Mutations in a nanobody designed against YafP

The target was the putative N-acetyltransferase YafP from Rhodobacterales.

Target sequence: MDIRSYEAADAGALAQVFYAAVQIGAAEVFTKAQRDAWAPRPPTAEDWAKRLDRLETVVAHGATGPIGFMSVNLDDGDLDLAFVAPEERGTGVAAALYAVIEGRARSAGLRRLQCHASPMARRFFERAGWTVVRPNPVARRGVVLDNWVMEKQLV

Starting nanobody, numbered sequentially along the chain: QVQLVESGGGLVQAGGSLRLACIASGRIFNDYEVAWFRQAPGKEREFVAAIYWRGGRTYYGESVKGRFTISRDNAKNTVYLQMNRLKPEDTAVYFCAAMQILGWFTESAEDYDFWGQGTQVTVSS

The two are predicted to dock like this:
Amino acid sequence: MDIRSYEAADAGALAQVFYAAVQIGAAEVFTKAQRDAWAPRPPTAEDWAKRLDRLETVVAHGATGPIGFMSVNLDDGDLDLAFVAPEERGTGVAAALYAVIEGRARSAGLRRLQCHASPMARRFFERAGWTVVRPNPVARRGVVLDNWVMEKQLV
Amino acid sequence: QVQLVESGGGLVQAGGSLRLACIASGRIFNDYEVAWFRQAPGKEREFVAAIYWRGGRTYYGESVKGRFTISRDNAKNTVYLQMNRLKPEDTAVYFCAAMQILGWFTESAEDYDFWGQGTQVTVSS
Repeated sequence: MDIRSYEAADAGALAQVFYAAVQIGAAEVFTKAQRDAWAPRPPTAEDWAKRLDRLETVVAHGATGPIGFMSVNLDDGDLDLAFVAPEERGTGVAAALYAVIEGRARSAGLRRLQCHASPMARRFFERAGWTVVRPNPVARRGVVLDNWVMEKQLV
Repeated sequence: QVQLVESGGGLVQAGGSLRLACIASGRIFNDYEVAWFRQAPGKEREFVAAIYWRGGRTYYGESVKGRFTISRDNAKNTVYLQMNRLKPEDTAVYFCAAMQILGWFTESAEDYDFWGQGTQVTVSS
């Protein structure tokens, strides 16, 4: 596993990682209707590149391509995206990505990080020392998904 | 529940400026992406601009880039669209739209969950 910075050519593969993480990876915590409401289809490479624009994104590369990524806005400390391929869950990919992201946030002088976490992301971030600020249920396409605002003080 | 109300539309001469406002009820700007779309007669809705929920990142359609600016005022729960150097082809009904996003940004109108009623902008020659 090799972790490096995002390049524009990665956008299509990362969109597929996101889609698989939602549709397959979240099946234990969300119904099919909820997963379809979250990610009804894979984003296009163009849309995903726009989503990642101006974010600090790091990508974990496995033997056949990207297996996970995390994105933070270094201007305000918003950890916007955190997804790992379903087949790589529990293998340490998220922890490795997060260590790099937190290190870059500290180097940029950020004093605090925040995110909007799904149930699975919440468990990960709690183990990484984050705390819940408040519940933040999300209504998409007429379906409600559990979500939480979380934060971590870096100083 | 989110309700969106647009204002600021009207008639303006080509080359002129207009400022639209999208005023929200509810907790829209803590957790939502907000976008402007427009629809000219006989055409599909077109993405104009969007602003990410923490007020940091903005996105523009190619036809308006450099002329339009989207911004937000969280204290007033309001998103603005400043439209400069207006052209007759900017004539349309302008809609404010919002969604909570869990991982991706989109320019596709069908992905937005909440919509205002629209405000007419007419640019005369």

Binding was never measured, and every structure and outcome described here came from computational prediction.

The first variant, M99A in CDR3, left predicted affinity essentially unchanged from the starting design. The methionine had packed against target R140, which alanine only grazed, and binder D31 moved its hydrogen bond from target N136 to H116. The methionine's packing appeared dispensable. The starting design remained the template, the best design so far and the basis for further mutation.

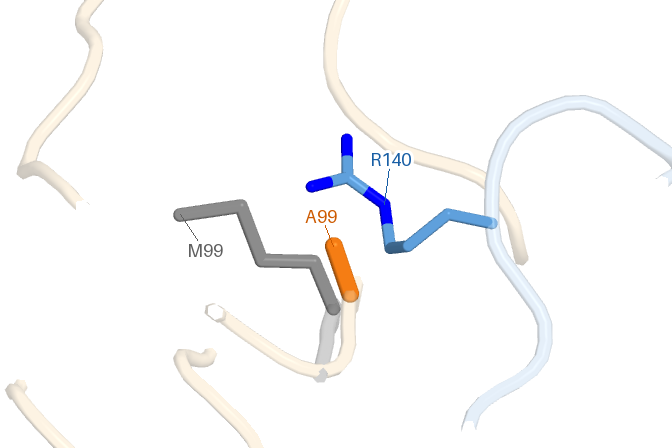
M99A beside target R140, with the old side chain in gray, the new one in orange and target residues in blue. Dashes in these pictures mark polar contacts in a single prediction; the text counts only contacts that most of the models share.

D113S, also in CDR3, was predicted to weaken binding. The aspartate had packed and formed a salt bridge with target R140 while hydrogen bonding to the backbone of R141. Serine offered only a hydrogen bond to the backbone of target A139, and binder D111 also lost its salt bridge with target R41. Removing a negative charge from this arginine-rich surface was the likely cost, and the mutation was not kept.

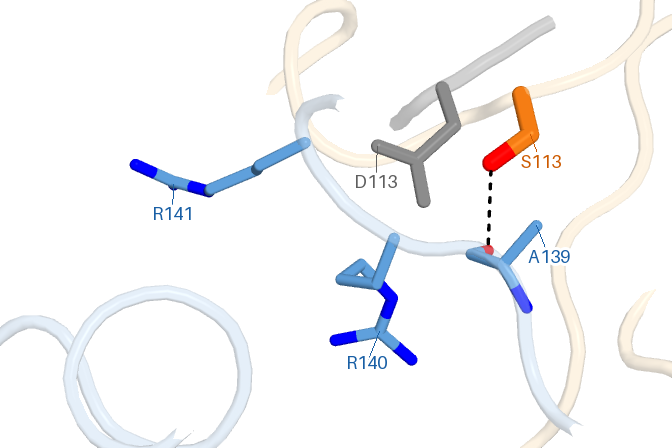
D113S with target A139, R140 and R141.

D31S/W104T was a poorer predicted binder than the template. In CDR1, D31 had packed on target H116 and hydrogen bonded to N136, both of which serine scarcely reached. In CDR3, W104 had lain against target F18, R41, P43 and W48, whereas threonine retained only W48. Either loss could have been responsible, and both mutations were dropped.

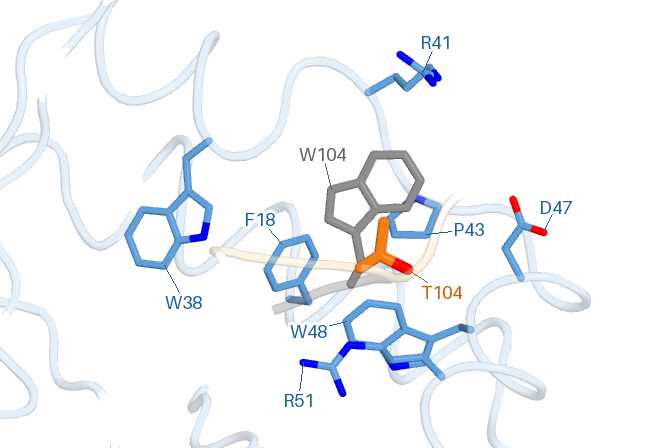
W104T with target F18, W38, R41, P43, D47, W48 and R51.

The CDR3 mutation G103M ranked lower and was discarded. Glycine had sat loosely among target F18, W38, W48, R51 and L81. Methionine made a backbone hydrogen bond to R51 but found no firm packing there, while binder M99 and D113 stopped packing on target R140. This suggested that the added side chain displaced the loop.

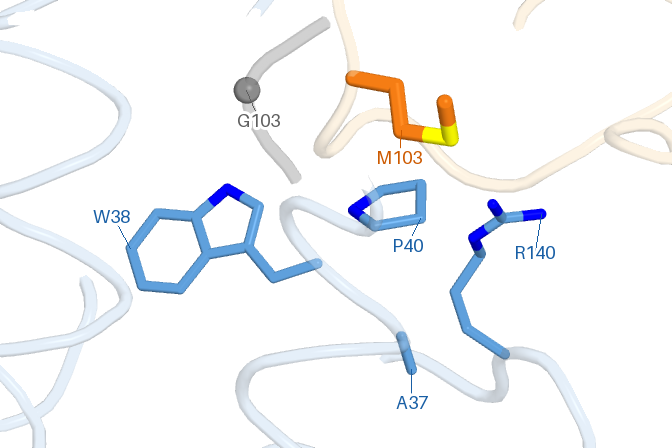
G103M with target A37, W38, P40 and R140, the old binder laid onto the new pose.

Predicted affinity was higher for R54S/I101N. In CDR2, binder R54 had packed on target D78, and serine lay only lightly against D76 and D78. At CDR3 position 101, isoleucine and asparagine both just brushed target R51, and binder W104 lost its packing on target F18. These contacts did not explain the gain, which could not be assigned to either mutation. The variant became the template.

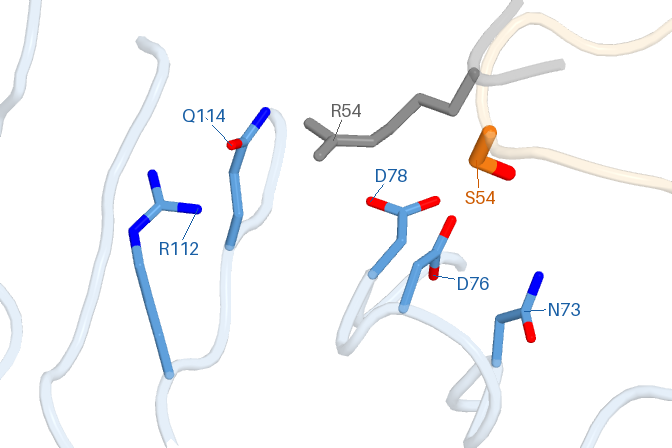
R54S with target N73, D76, D78, R112 and Q114.

R27I/D113Y was computed to be unfavorable. In CDR1, R27 had only grazed target P137, and isoleucine made no stable contact. Tyrosine packed on target A139 but gave up the aspartate's salt bridge with R140 and hydrogen bond to the R141 backbone. A new salt bridge between binder D31 and target R134 did not compensate. The parallel with D113S pointed to position 113, and the template was retained.

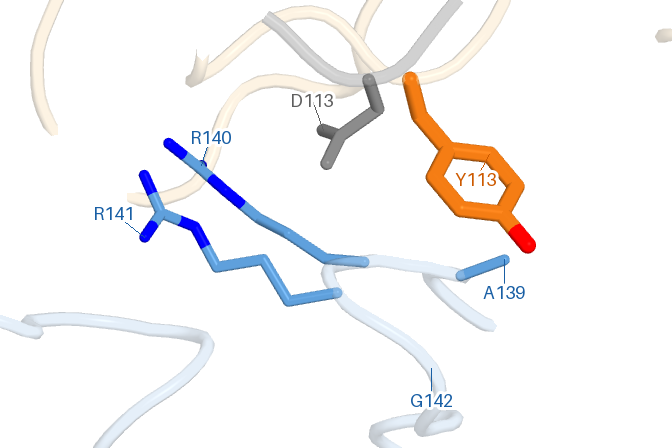
D113Y with target A139, R140, R141 and G142.

F114W, in CDR3, ranked about level with the template. Phenylalanine had been in marginal contact with target A139, and tryptophan had no lasting contact at all. The larger ring seemed to have little to engage at this edge of the interface and was not adopted.

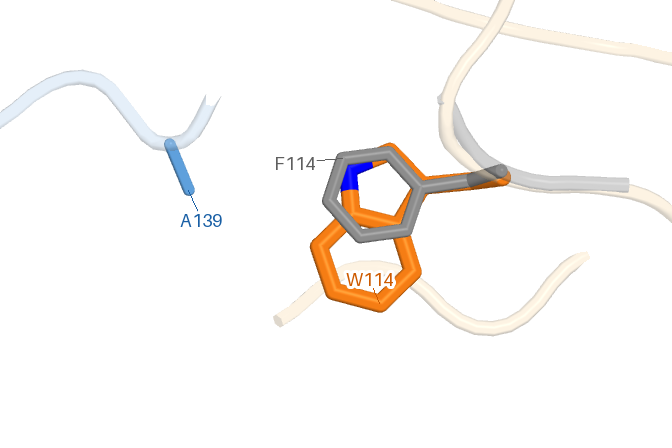
F114W beside target A139.

The CDR3 pair L102P/T106K ranked far lower and was set aside. L102 had packed on target W38 and V138 and made a backbone hydrogen bond to W38. Proline, which has no amide hydrogen and restricts the backbone, kept only a faint contact with W38. T106 had brushed target R41, and lysine found no partner. Binder W104 and F105 also stopped packing on target R41 and K50, respectively. Loss of the leucine anchor was the likelier cause, although it was not tested alone.

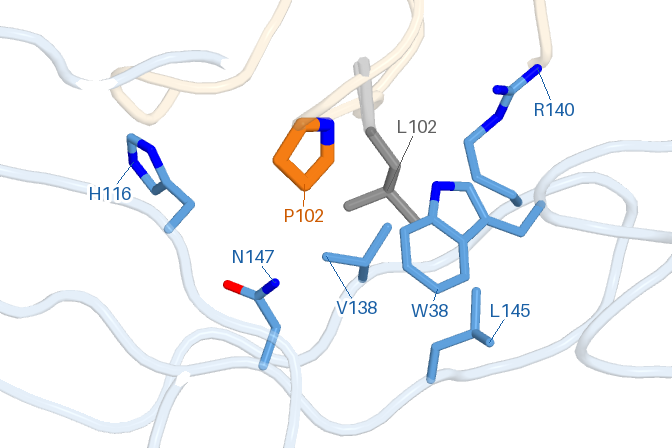
L102P with target W38, H116, V138, R140, L145 and N147.

R27D/G103D was a much poorer predicted binder and was not carried forward. Position 27 lost its slight contact with target P137. Where glycine had lain near target F18, W48, R51 and L81, aspartate only skimmed W38 and R51 and formed no salt bridge. Binder W104 regained its packing on target F18, but an unpaired charge in these largely hydrophobic surroundings may have cost more.

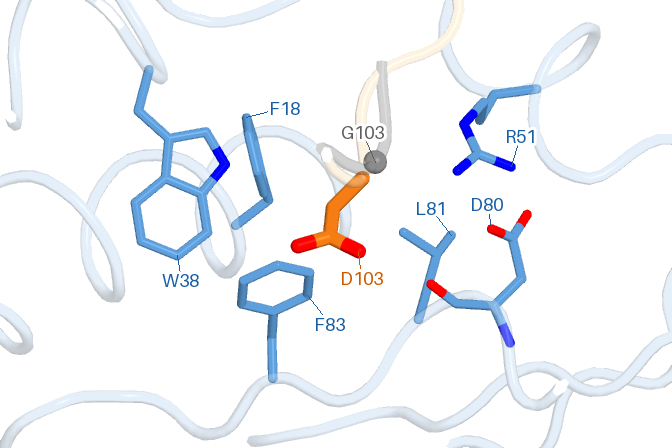
G103D with target F18, W38, R51, D80, L81 and F83.

W53R, in CDR2, was predicted to strengthen binding. Tryptophan had made no consistent contact with the target. Arginine formed salt bridges with target D78 and D80 and both packed on and hydrogen bonded to H116. Binder D31 also gained a hydrogen bond to target H116 and a salt bridge with R134. Pairing a long, positive side chain with the acidic patch evidently outweighed the nearby like charge of target R51. This variant became the template.

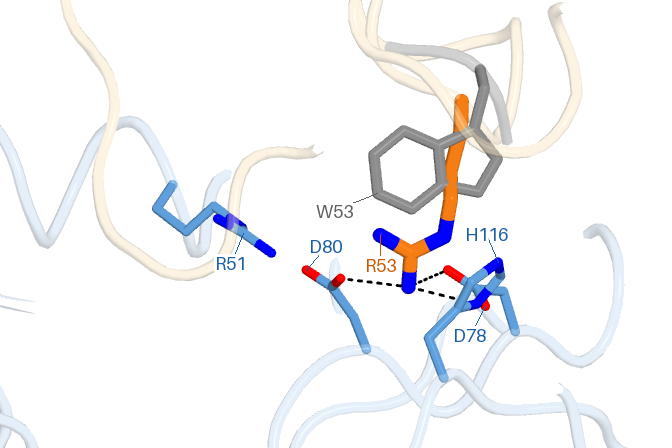
W53R with target R51, D78, D80 and H116.

On this template, G103D/D113T was computed to be strongly unfavorable. Glycine's backbone hydrogen bond to target R51 was lost, and the new aspartate paired with target R140 instead. T113 surrendered the contacts with target R140 and R141 for a hydrogen bond to the A139 backbone. A salt bridge to R140 from elsewhere in the loop thus did not rescue the design, possibly because it distorted CDR3. Neither mutation was kept.

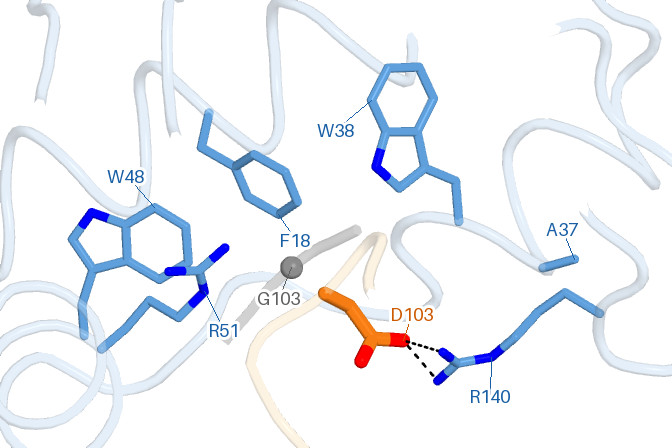
G103D with target F18, A37, W38, W48, R51 and R140.

Predicted affinity was lower for G103P/F105W, both in CDR3. Proline packed on target W38, L81 and F83 and made a backbone hydrogen bond to W38, but glycine's bond to R51 and binder L102's bond to W38 disappeared. Tryptophan packed on target K50, as phenylalanine had. With the earlier substitutions, this suggested that position 103 needed glycine's small size or flexibility more than extra packing. The template stood.

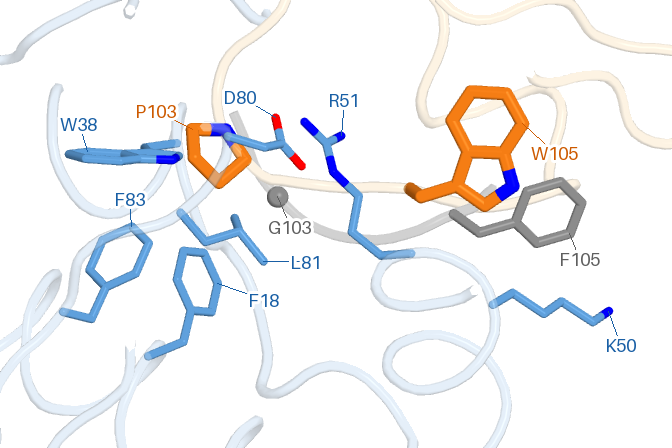
G103P/F105W with target F18, W38, K50, R51, D80, L81 and F83.

G56Y/N101E ranked below the template and was dropped. In CDR2, glycine had just touched target R54, whereas tyrosine packed on D75 and D76. N101 had been in light contact with target R51 and R140, and glutamate formed a salt bridge with R51 while approaching the like charge of D80. Binder Y52 lost its packing on target R51, and binder G103 its hydrogen bond to that residue. Repulsion or rearrangement around R51 may have offset the new contacts.

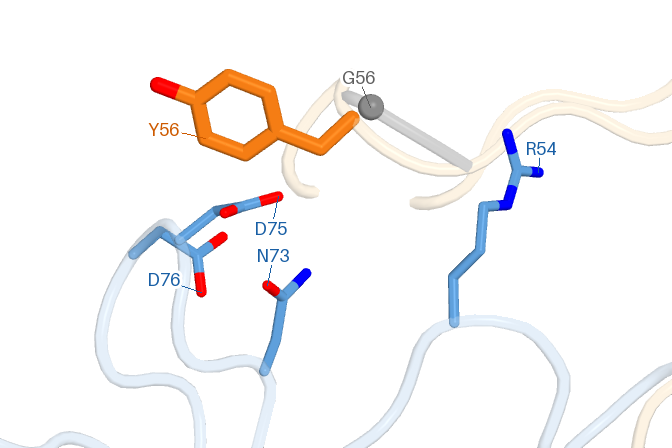
G56Y with target R54, N73, D75 and D76.

The CDR1 mutation I28R had no appreciable effect on predicted affinity. Isoleucine had grazed target R134, and arginine packed against it, bringing like charges together. The packing and repulsion may have cancelled, and the template was unchanged.

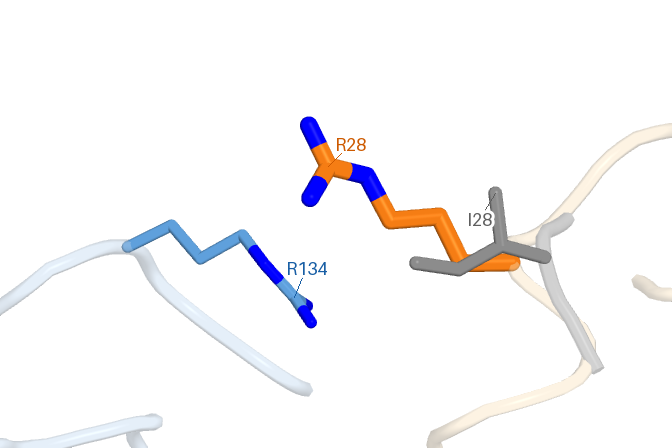
I28R beside target R134.

R27T/D111G was computed to be roughly neutral. In this template, R27 had hydrogen bonded to target N136 and the P137 backbone, and threonine did neither. In CDR3, glycine preserved D111's backbone hydrogen bond to target R140 but lost its salt bridges with R41 and R141. These side-chain interactions may have contributed little, or new contacts of binder S54 and G55 with target D78 and D76 may have made up for them. The mutations were not adopted.

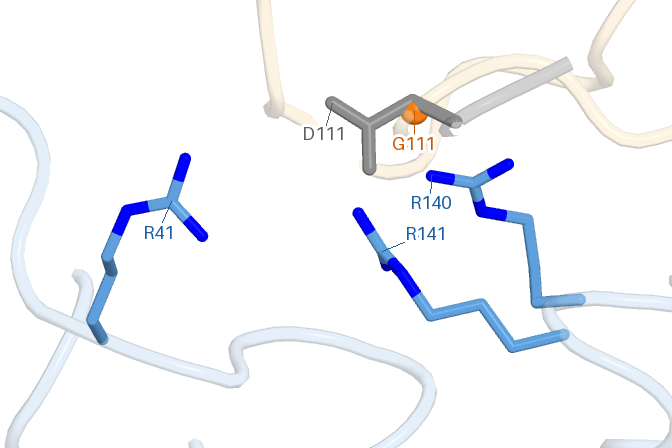
D111G with target R41, R140 and R141.

S54Q/D113E was predicted to weaken binding and was not retained. Glutamine, like serine, made only light contacts around target D76 and D78. Glutamate packed on target A139 and R140 and kept the hydrogen bond to the R141 backbone, yet the R140 salt bridge was lost. Binder W104 also stopped packing on target D47 and W48. Although S54Q may have contributed, the result suggested that aspartate's length mattered as well as its charge.

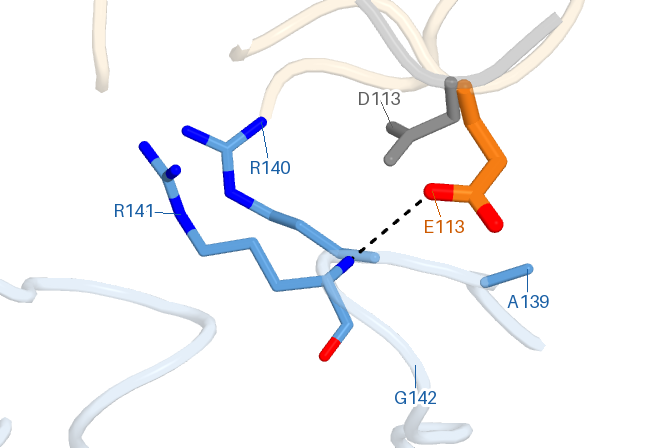
D113E with target A139, R140, R141 and G142.

I28T/W104P was a better predicted binder and replaced the template. Threonine gave up isoleucine's marginal contact with target R134. Proline kept tryptophan's packing on target P43, D47 and W48 but not on F18, A39, P40 or R41. New backbone hydrogen bonds joined binder N101 to target R51 and binder F105 to the backbone of target D47. Proline may have held CDR3 in a well-fitting shape, which the earlier threonine at 104 could not enforce, but its effect was not separated from that of I28T.

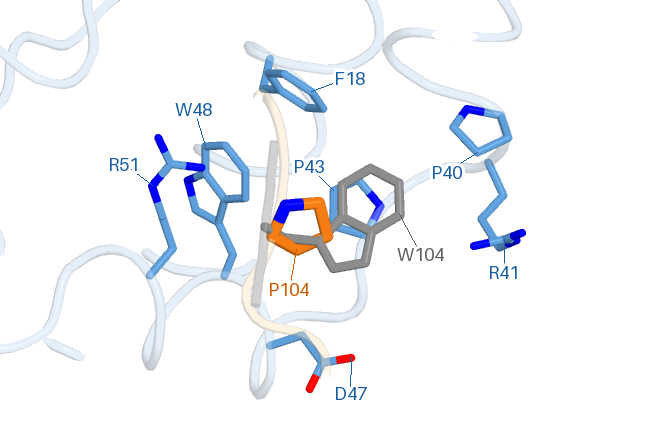
W104P with target F18, P40, R41, P43, D47, W48 and R51.

The best design overall carried I28T/W53R/R54S/I101N/W104P. It ranked far higher than the starting nanobody, and its interface was predicted with confidence.

Final sequence: QVQLVESGGGLVQAGGSLRLACIASGRTFNDYEVAWFRQAPGKEREFVAAIYRSGGRTYYGESVKGRFTISRDNAKNTVYLQMNRLKPEDTAVYFCAAMQNLGPFTESAEDYDFWGQGTQVTVSS

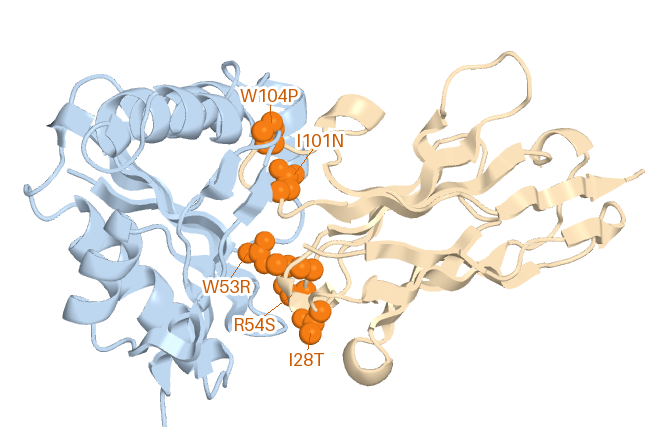
The final complex, with the target in pale blue, the binder in pale orange and side chains that differ from the start as orange spheres.

The predictions favored a binder that matched the target's acidic patch with CDR2 and its basic residues with well-placed aspartates. Arginine at binder position 53, the only mutation shown to help on its own, paired with target D78 and D80. In the final model it was supported by binder R57 and Y52 at target D80, and by a small, polar S54 that hydrogen bonded to target D76 and D78. Binder D31 engaged target H116, N136 and R134. Aspartate was preferred at binder position 113, opposite target R140, since every variant that replaced it, even with glutamate, lost that salt bridge and ranked lower.

At the center of CDR3, the predictions favored a hydrophobic L102 against target W38 and V138, glycine at 103, and a compact proline at 104 against target P43, D47 and W48, with backbone hydrogen bonds to target W38, R51 and D47. Binder positions 27, 28, 99, 111 and 114 tolerated at least some substitution. The changes to avoid were any side chain at 103, especially an acidic one, the loss of D113 and, less certainly, proline at 102 or glutamate at 101. Added contacts did not reliably raise predicted affinity, particularly when they came at the expense of the CDR3 backbone's hydrogen bonds.